# Antibody variants against a helical face of a PD(D/E)XK endonuclease

A tyrosine stands out on a helix of the target, a bacterial PD(D/E)XK endonuclease domain-containing protein. The starting antibody Fv gathers hydrophobic VH side chains around this ring and a nearby valine, while VL reaches toward the charged C-terminal loop.

Target: MDHHTKTEGDLGVLKAQVDLYTKGYMILLPHTEHAPFDLVIYKNGVFKRVQVKYREVSSKEILEIRFRSVYSNTKGIVSTDVNKDEIDVYCVYCPNTDECYYFNPKKLHNKSLNLRVEIPKNNQLAHIKYASDYREVP

Starting design: VH: EVQLVQSGAEVKKPGASVKVSCKASGYTLTWYLMHWVRQAPGQGLEWIGYILPVAGIITYRRKFQGRVTMTADTSTSTVYMELSSLRSEDTAVYYCARFLVSYLGLAYWGQGTLVTVSS VL: DVQVTQSPSSLSASVGDRVTITCRSSQSLLGTNGKNYLSWYLHKPGKAPQLLIYEASNRASGVPDRFSGSGSGTDFTLTISSLQPEDFATYYCQQSWRFPWTFGQGTKVEIK

In silico complex, binder last:
């Protein structure tokens, strides 16, 4: 059986495990496929539930992180935030950088966040949010 | 006792490939990152990449992309690094090294494998 | 990429001398967990590298007390308090903060 059926989500979770392990976390995987998180990390007596997303850069050097889900019900289209009650850490794997970026779901106030993946050659540093600033578990 | 034992020295011509093995004992290979590092004559240490054996997940340093392939055989507790399209500057001692989370570092090293690329 | 740069590139010293080697990183290696992702290795010709110091300041198992590491963030130091004959070698710092992992260019410690 070749690997063409493996999803981008599966790759994201595997890359997150390597990154978190390399940063000294113990990795705990849910035994069932229905867990509301992809993995749990443990360090120094603290457990954190991690959800992992796979996101490519949307244009040249910008990584857009979206914090909303869209679905429909009997009342129309509904947009909801990331599930803050079941997730402690929101992780985004970017295949373009081969890096993971980490966010606290409880501090995500906007619908999305645009992160520059590389530092520009000009002096536009003051108002720019960089992906490199989000490489640690909050 | 953890030990990493590498295959013997190799002499290759430019354009050929080499496959270096690293046999692990004293632990279960499956769940631990294995890194590869090399040192060319008169040069410092250069990181090549890693493999996570259980999933075959890899990261390679960009300069080796397209020429290096890392694989693992957990049934024989062996990790392999194959380097293709060899050049004279690939002459180096190649080391496998095990990352250990309690040290956040490369705590165990193989003895090294000299690969010589000459015409 | 994160660059780490050692100073000096080489030095000559006598047995018993105090030796100090510095390592500077292009990015902070200090995590929010309070740990620095910086290691020091000793390497002798014909032998595998040996981990000396991890997390900037902790001695690996079996490493003598004369070896100590210090520093945080971008600036790190390896100190050998009283150099012994077996300490003549090349020393490398290495960052594990971000792939690709990188080593300093090395500091060769030679007998005077």
């Amino acid at each position: 059986m070749d690997h063409h059926t493996k999803t981008e989500g599966d790759l994201g979770v595997l890359k997150a495990q390597v990154d978190l392990y390399t940063k000294g976390y113990m990795i705990l995987l849910p035994h069932t496929e229905h867990a509301p998180f992809d993995l749990v990390i443990y360090k120094n007596g603290v457990f954190k539930r991690v959800q992992v997303k796979y996101r490519e850069v949307s244009s040249k050097e910008i990584l857009e992180i979206r914090f909303r889900s869209v679905y429909s019900n009997t009342k129309g289209i509904v947009s909801t935030d990331v599930n803050k009650d079941e997730i402690d850490v929101y992780c985004v794997y970017c295949p373009n950088t081969d890096e993971c970026y980490y966010f606290n779901p409880k501090k995500l106030h906007n619908k999305s966040l645009n992160l520059r993946v590389e530092i520009p050659k000009n002096n536009q540093l003051a108002h720019i949010k960089y992906a490199s600033d989000y490489r640690e578990v909050p | 006792e953890v030990q990493l034992v590498q295959s013997g020295a190799e002499v290759k011509k430019p354009g050929a490939s080499v496959k270096v093995s690293c046999k692990a004992s004293g632990y279960t290979l499956t769940w631990y990152l294995m890194h590869w590092v090399r040192q060319a004559p008169g040069q410092g240490l250069e990181w090549i990449g890693y493999i996570l054996p259980v999933a075959g997940i890899i990261t390679y340093r960009r300069k080796f992309q397209g020429r290096v392939t890392m694989t693992a055989d957990t049934s024989t507790s062996t990790v392999y690094m194959e380097l293709s399209s060899l050049r004279s500057e690939d002459t180096a001692v190649y080391y496998c090294a095990r990352f250990l989370v309690s040290y956040l570092g490369l705590a165990y090293w193989g003895q090294g494998t000299l690969v010589t690329v000459s015409s | 990429d994160v660059q780490v740069t050692q100073s000096p590139s080489s030095l000559s010293a006598s047995v018993g001398d105090r030796v100090t080697i510095t390592c500077r990183s292009s990015q902070s290696l200090l995590g929010t967990n309070g740990k620095n992702y910086l290691s020091w290795y000793l390497h002798k010709p014909g032998k595998a590298p040996q981990l000396l110091i991890y997390e900037a300041s902790n001695r690996a198992s079996g490493v003598p007390d004369r070896f100590s590491g210090s520093g945080s963030g971008t600036d790190f130091t390896l100190t050998i308090s009283s150099l012994q004959p077996e300490d003549f070698a090349t020393y490398y710092c290495q960052q594990s903060w971000r792939f690709p992992w990188t080593f300093g260019q090395g500091t060769k410690v030679e007998i005077k």

All structures and binding outcomes here come from computation, not experiment. Numbering is sequential along each chain. Binder residues carry VH or VL, and residues without a prefix belong to the target.

## VH L33I and VL R98N

VH L33 rests against target V18 and Y21, while VL R98 forms a salt bridge with target E99, close to the like-charged R135. The calculation strongly disfavors the variant and cannot place it reliably. Lost charge pairing or an ill-fitting branched side chain could be responsible.

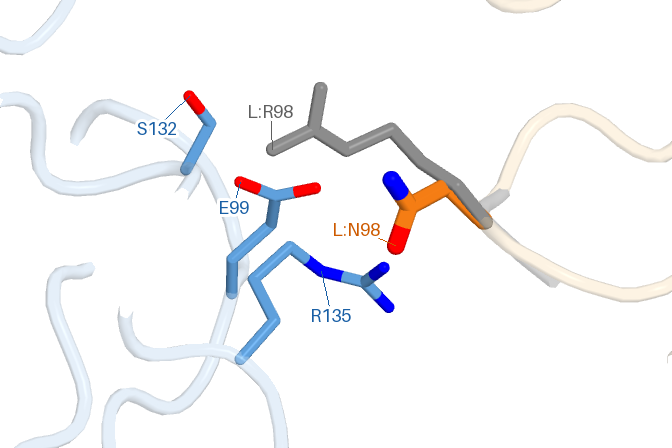
VL R98N, overlaid on the earlier pose, with the old side chain gray, the new one orange and target E99, S132 and R135 blue. Only one of the repeated predictions is pictured each time, with dashes for its possible hydrogen bonds; the text goes by what most predictions agree on, which may be fewer bonds.

## VH F99Y and VL F99T

VH F99 lies against Y21 and T22, whereas VL F99 only grazes T22. This pair is also heavily disfavored, and its binding mode is uncertain. The added VH hydroxyl may crowd the helix, or VL may need its ring.

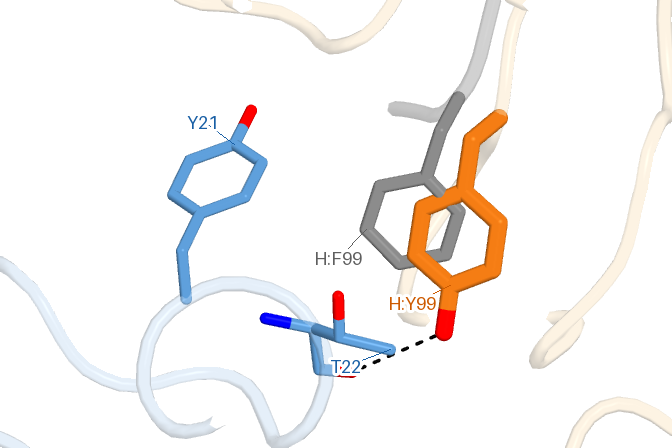
VH F99Y beside target Y21 and T22.

## VL F99G

This edit removes a side chain that just brushes T22. It is strongly disfavored, with no dependable pose. So faint a contact does not explain the loss; the ring may instead support CDR-L3, which glycine would loosen.

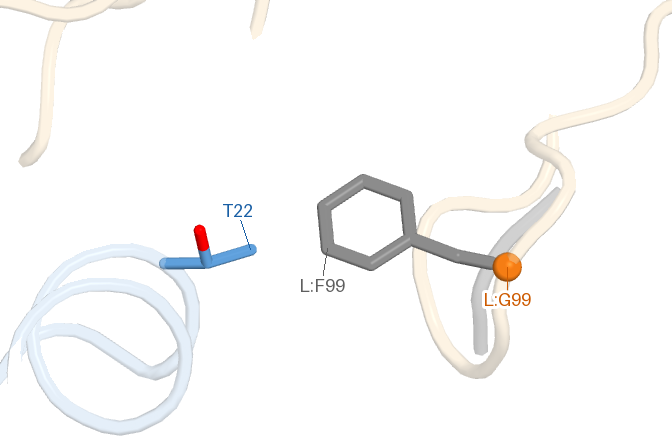
VL F99G beside target T22.

## VH L52F, VH F99T and VL W97N

VH L52 touches V18, VH F99 meets Y21 and T22, and VL W97 lies against E136 with a backbone hydrogen bond to R135. The variant is disfavored by a wide margin. Its placement is unresolved, plausibly because two interface rings disappear while bulk is added beside V18.

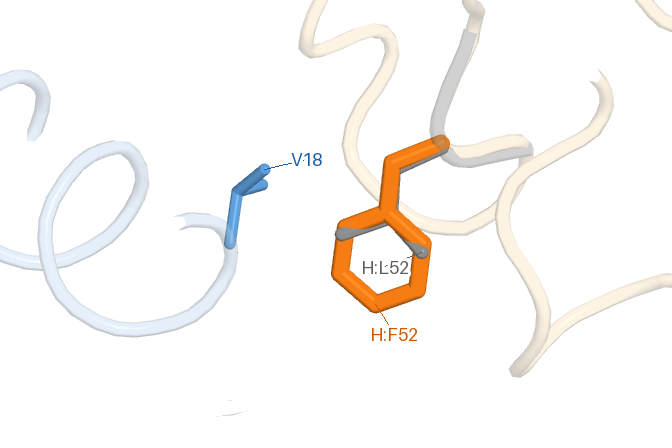
VH L52F near target V18, overlaid on the earlier pose.

## VH Y50D, VL G31A and VL F99Y

VH Y50 covers V18, while VL G31 and VL F99 skim E136 and T22, respectively. The calculation sharply disfavors the combination and finds no convincing complex. A carboxylate beside hydrophobic V18 is a likely cost, though the edits cannot be separated.

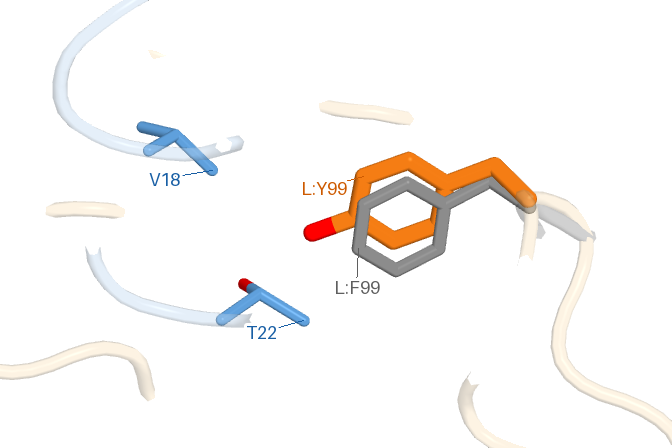
VL F99Y near target V18 and T22, overlaid on the earlier pose.

## VH I57V

VH I57, in CDR-H2, sits against L14 and K15. Shortening it is favored by the calculation, and this variant replaces the start as the running best. Valine keeps both contacts, so it may simply fit the helix more comfortably with one carbon fewer.

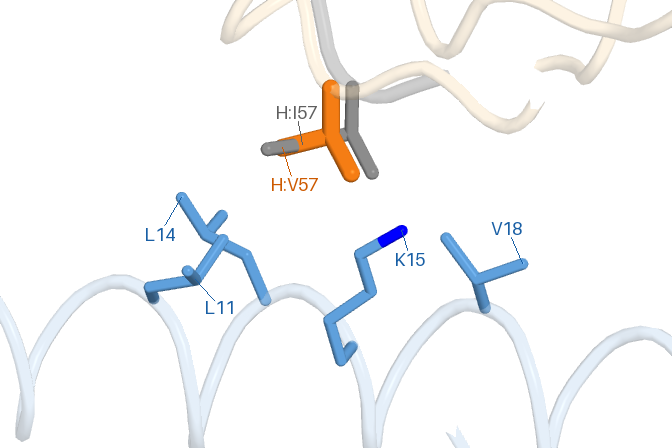
VH I57V among target L11, L14, K15 and V18.

## VH L33I and VL R98S

VH L33 contacts V18 and Y21, and VL R98 pairs with E99 while leaning on R135. Against the new running best, the variant is strongly disfavored and cannot be positioned with confidence. Serine, like asparagine earlier, cannot form the salt bridge, but both variants carry VH L33I, which could equally be the cause.

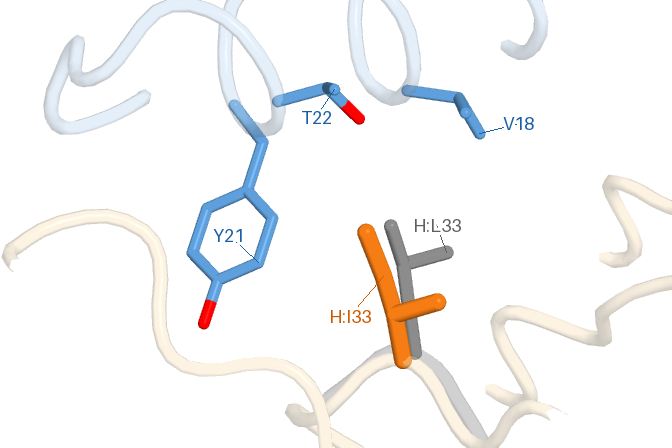
VH L33I near target V18, Y21 and T22, overlaid on the earlier pose.

## VL G31L and VL Y37R

Both CDR-L1 residues make only marginal contact, VL G31 with E136 and VL Y37 with T22 and K23. The calculation favors the pair, and both edits carry forward. VL L31 now rests on E136, VL R37 hydrogen-bonds to the T22 backbone, and VL W97 gains contact with R135. Leucine probably adds buried surface, while arginine suits the free carbonyls typical of a helix end.

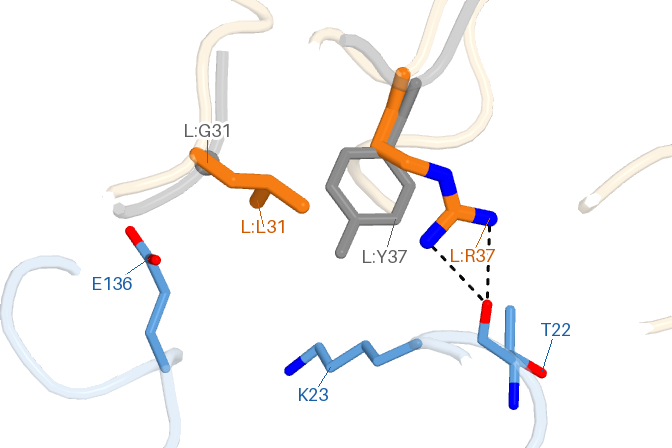
VL Y37R and VL G31L with target T22, K23 and E136.

## VH W31H, VH V54Q and VH V101I

In the running best, VH W31 touches target L29, VH V54 has no lasting contact, and VH V101 lies on Y21 and G24. Together the edits are favored, and all are kept. Neither VH H31 nor VH Q54 steadily engages the target, while VH I101 retains valine's partners. Fuller packing by isoleucine is a possible reason, but no variant isolates it.

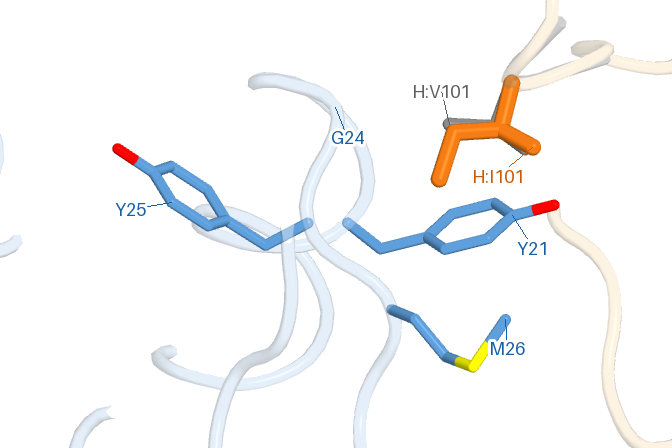
VH V101I beside target Y21, G24, Y25 and M26.

## VH G56M, VH I101T and VL L31G

VH G56 has no consistent partner, VH I101 covers Y21 and G24, and VL L31 meets E136. The calculation heavily disfavors this set, leaving its pose in doubt. Two nonpolar contacts probably shrink, and methionine may strain the CDR-H2 turn.

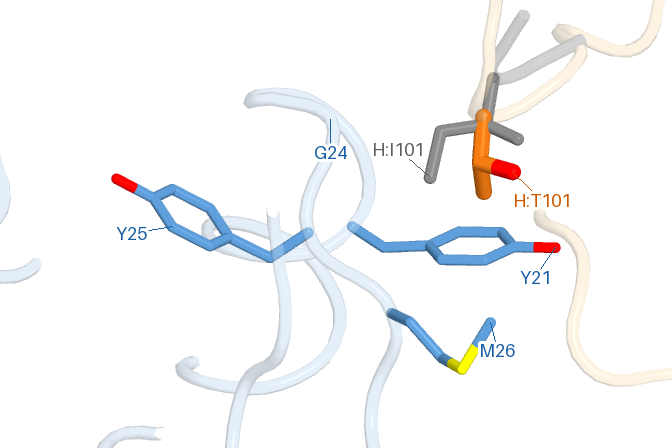
VH I101T beside target Y21, G24, Y25 and M26.

## VH I101P and VL R98G

These edits replace the isoleucine on Y21 and G24 and the arginine paired with E99. The result is strongly disfavored, and no trustworthy arrangement emerges. Proline may distort CDR-H3, and glycine cannot supply the charge.

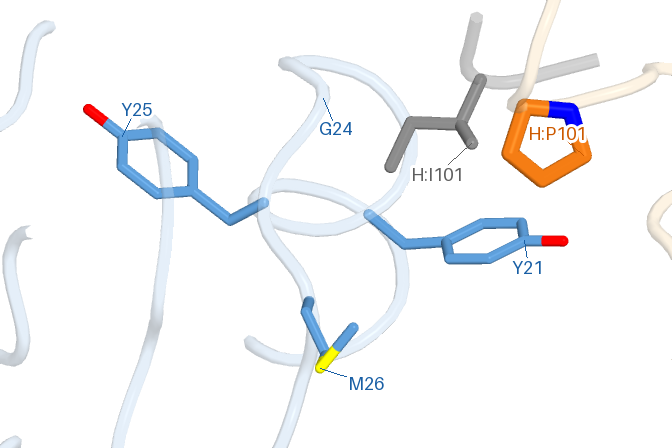
VH I101P beside target Y21, G24, Y25 and M26.

## VH L52H and VH G56A

VH L52 sits on V18, while VH G56 makes no persistent contact. The calculation disfavors the variant, though less severely than the previous one. Histidine still reaches V18, which VH V57 now touches too, so lost contacts do not explain the result. A polar ring may suit V18 less well, or the turn may prefer glycine.

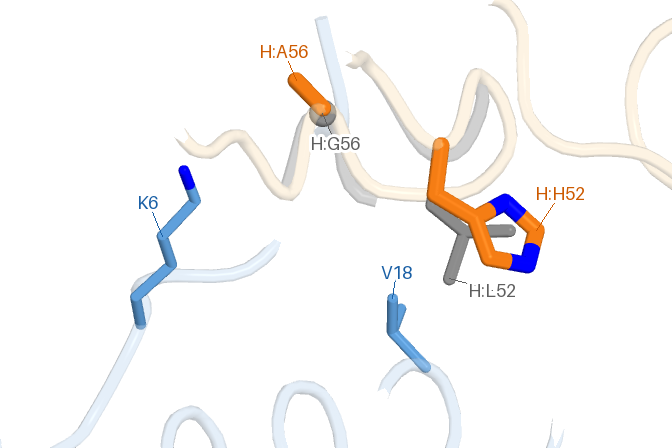
VH L52H and VH G56A with target K6 and V18.

## VH H31W and VL S96D

Neither VH H31 nor VL S96 holds a steady target contact. This variant is favored and becomes the running best. The restored tryptophan hydrogen-bonds to Q17 and lies against Q17 and Y21, while VL D96 finds no regular partner. Elsewhere, VH Y50 gains a hydrogen bond to K15, VH V57 reaches L11, and VL W97 meets K23. The indole, with its broad face and hydrogen-bond donor, offers a plausible explanation, although the aspartate could act indirectly.

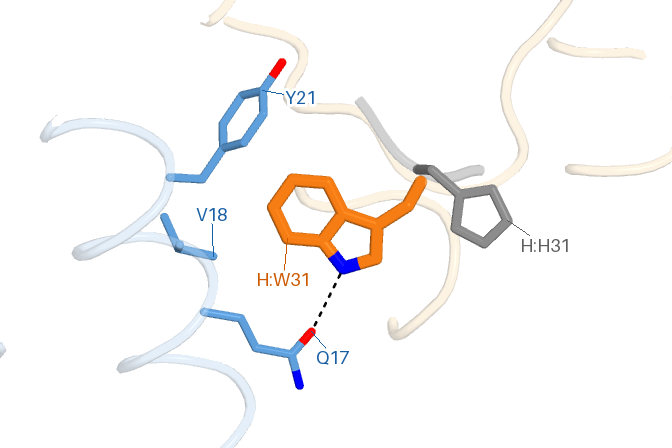
VH H31W with target Q17, V18 and Y21.

## VH I101P and VL R98G on the updated design

VH I101 now has a backbone hydrogen bond to Y21 besides touching Y21 and G24, and VL R98 still pairs with E99. Again the calculation strongly disfavors these edits. This time the pose is interpretable: proline touches Y21 but loses G24 and the hydrogen bond, and glycine scarcely reaches E99. The VH W31 bond to Q17 also goes, as do the contacts of VH V57 with L11 and VL W97 with K23, suggesting that the disturbance spreads.

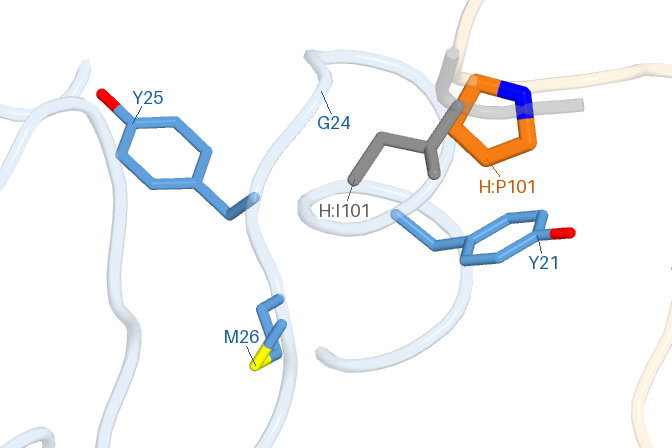
VH I101P with target Y21, G24, Y25 and M26.

## VH L52I, VH V57A and VL R98K

VH L52 contacts V18, VH V57 spans L11, L14 and K15, and VL R98 bridges to E99. Each edit is chemically conservative, yet the set is greatly disfavored and has no well-defined pose. Side-chain shape and reach may matter as much as chemical class.

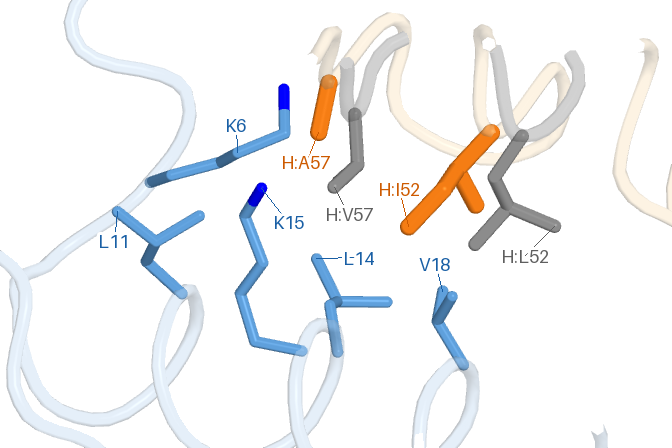
VH V57A and VH L52I near target L11, L14, K15 and V18, overlaid on the earlier pose.

## VH T59N and VL F99R

VH T59 hydrogen-bonds to K15 and D98, and VL F99 now lightly touches D98. The calculation disfavors the pair by a large margin. VL R99 forms salt bridges with D98 and E99 and bonds to the D98 backbone, but VH N59 keeps only its D98 bond. VH Y50 also loses its bond to K15, VH W31 its bond to Q17, and VH V57 its contact with L11. The new charge pairs apparently fail to offset these losses along the helix.

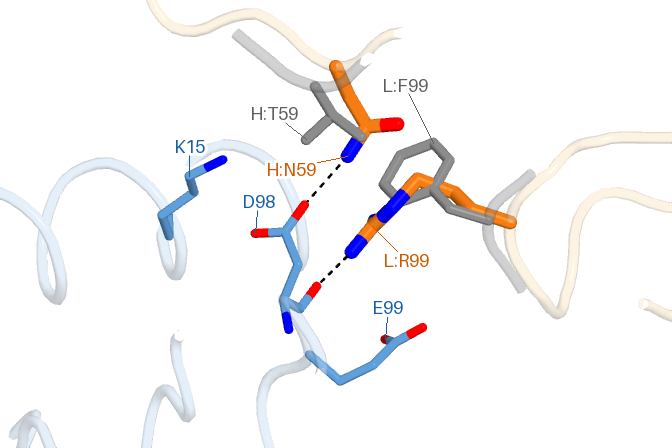
VL F99R and VH T59N with target K15, D98 and E99.

## VH V57P and VL L31K

VH V57 lies across L11, L14 and K15, and VL L31 rests against E136. The variant is strongly disfavored, with no reliable placement. Lysine could in principle pair with E136, but proline may reshape CDR-H2 enough to outweigh any benefit.

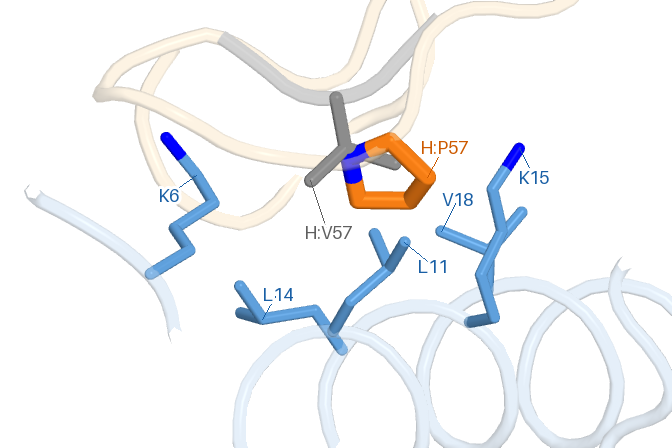
VH V57P near target L11, L14, K15 and V18, overlaid on the earlier pose.

## The combined edits

The best design overall is the one produced by VH H31W and VL S96D: VH: EVQLVQSGAEVKKPGASVKVSCKASGYTLTWYLMHWVRQAPGQGLEWIGYILPQAGVITYRRKFQGRVTMTADTSTSTVYMELSSLRSEDTAVYYCARFLISYLGLAYWGQGTLVTVSS VL: DVQVTQSPSSLSASVGDRVTITCRSSQSLLLTNGKNRLSWYLHKPGKAPQLLIYEASNRASGVPDRFSGSGSGTDFTLTISSLQPEDFATYYCQQDWRFPWTFGQGTKVEIK

It differs from the start by VH V54Q, VH I57V, VH V101I, VL G31L, VL Y37R and VL S96D. The calculation strongly favors it over the start and predicts its interface with confidence.

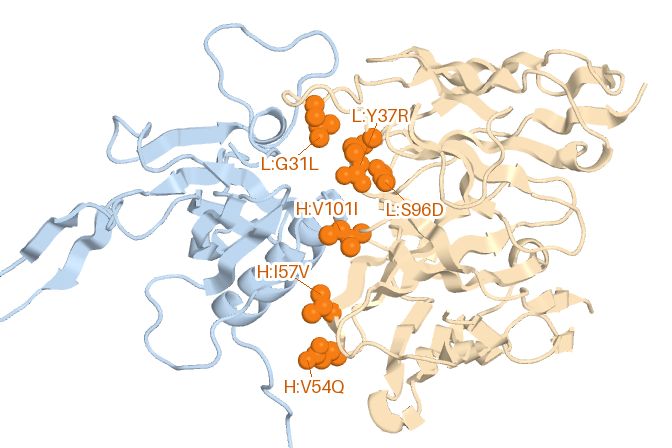
The whole final complex, with the target pale blue, the binder pale orange and side chains that differ from the start as orange spheres.

## What the target asks of a binder

The predictions favor hydrophobic and aromatic cover for V18, Y21 and T22, supplied by VH L33, VH Y50, VH L52, VH F99, VH I101 and VL W101. Compact VH A55 and VH V57 suit the stretch around L14.

Polar contacts border this core. VH W31 bonds to Q17, the hydroxyl-bearing VH Y50 and VH T59 to K15, and VL R37 to the T22 backbone. Arginine at VL 98 pairs with E99, while VL L31, VL T32 and VL W97 hold the C-terminal loop around E136.

The clearest edit to avoid is glycine in place of VL F99, despite that ring's slight target contact. With less certainty, because the edits come in groups, the predictions also argue against polar replacements in the core, proline at VH 57 or VH 101, replacing VL R98, and trading helix contacts for extra salt bridges.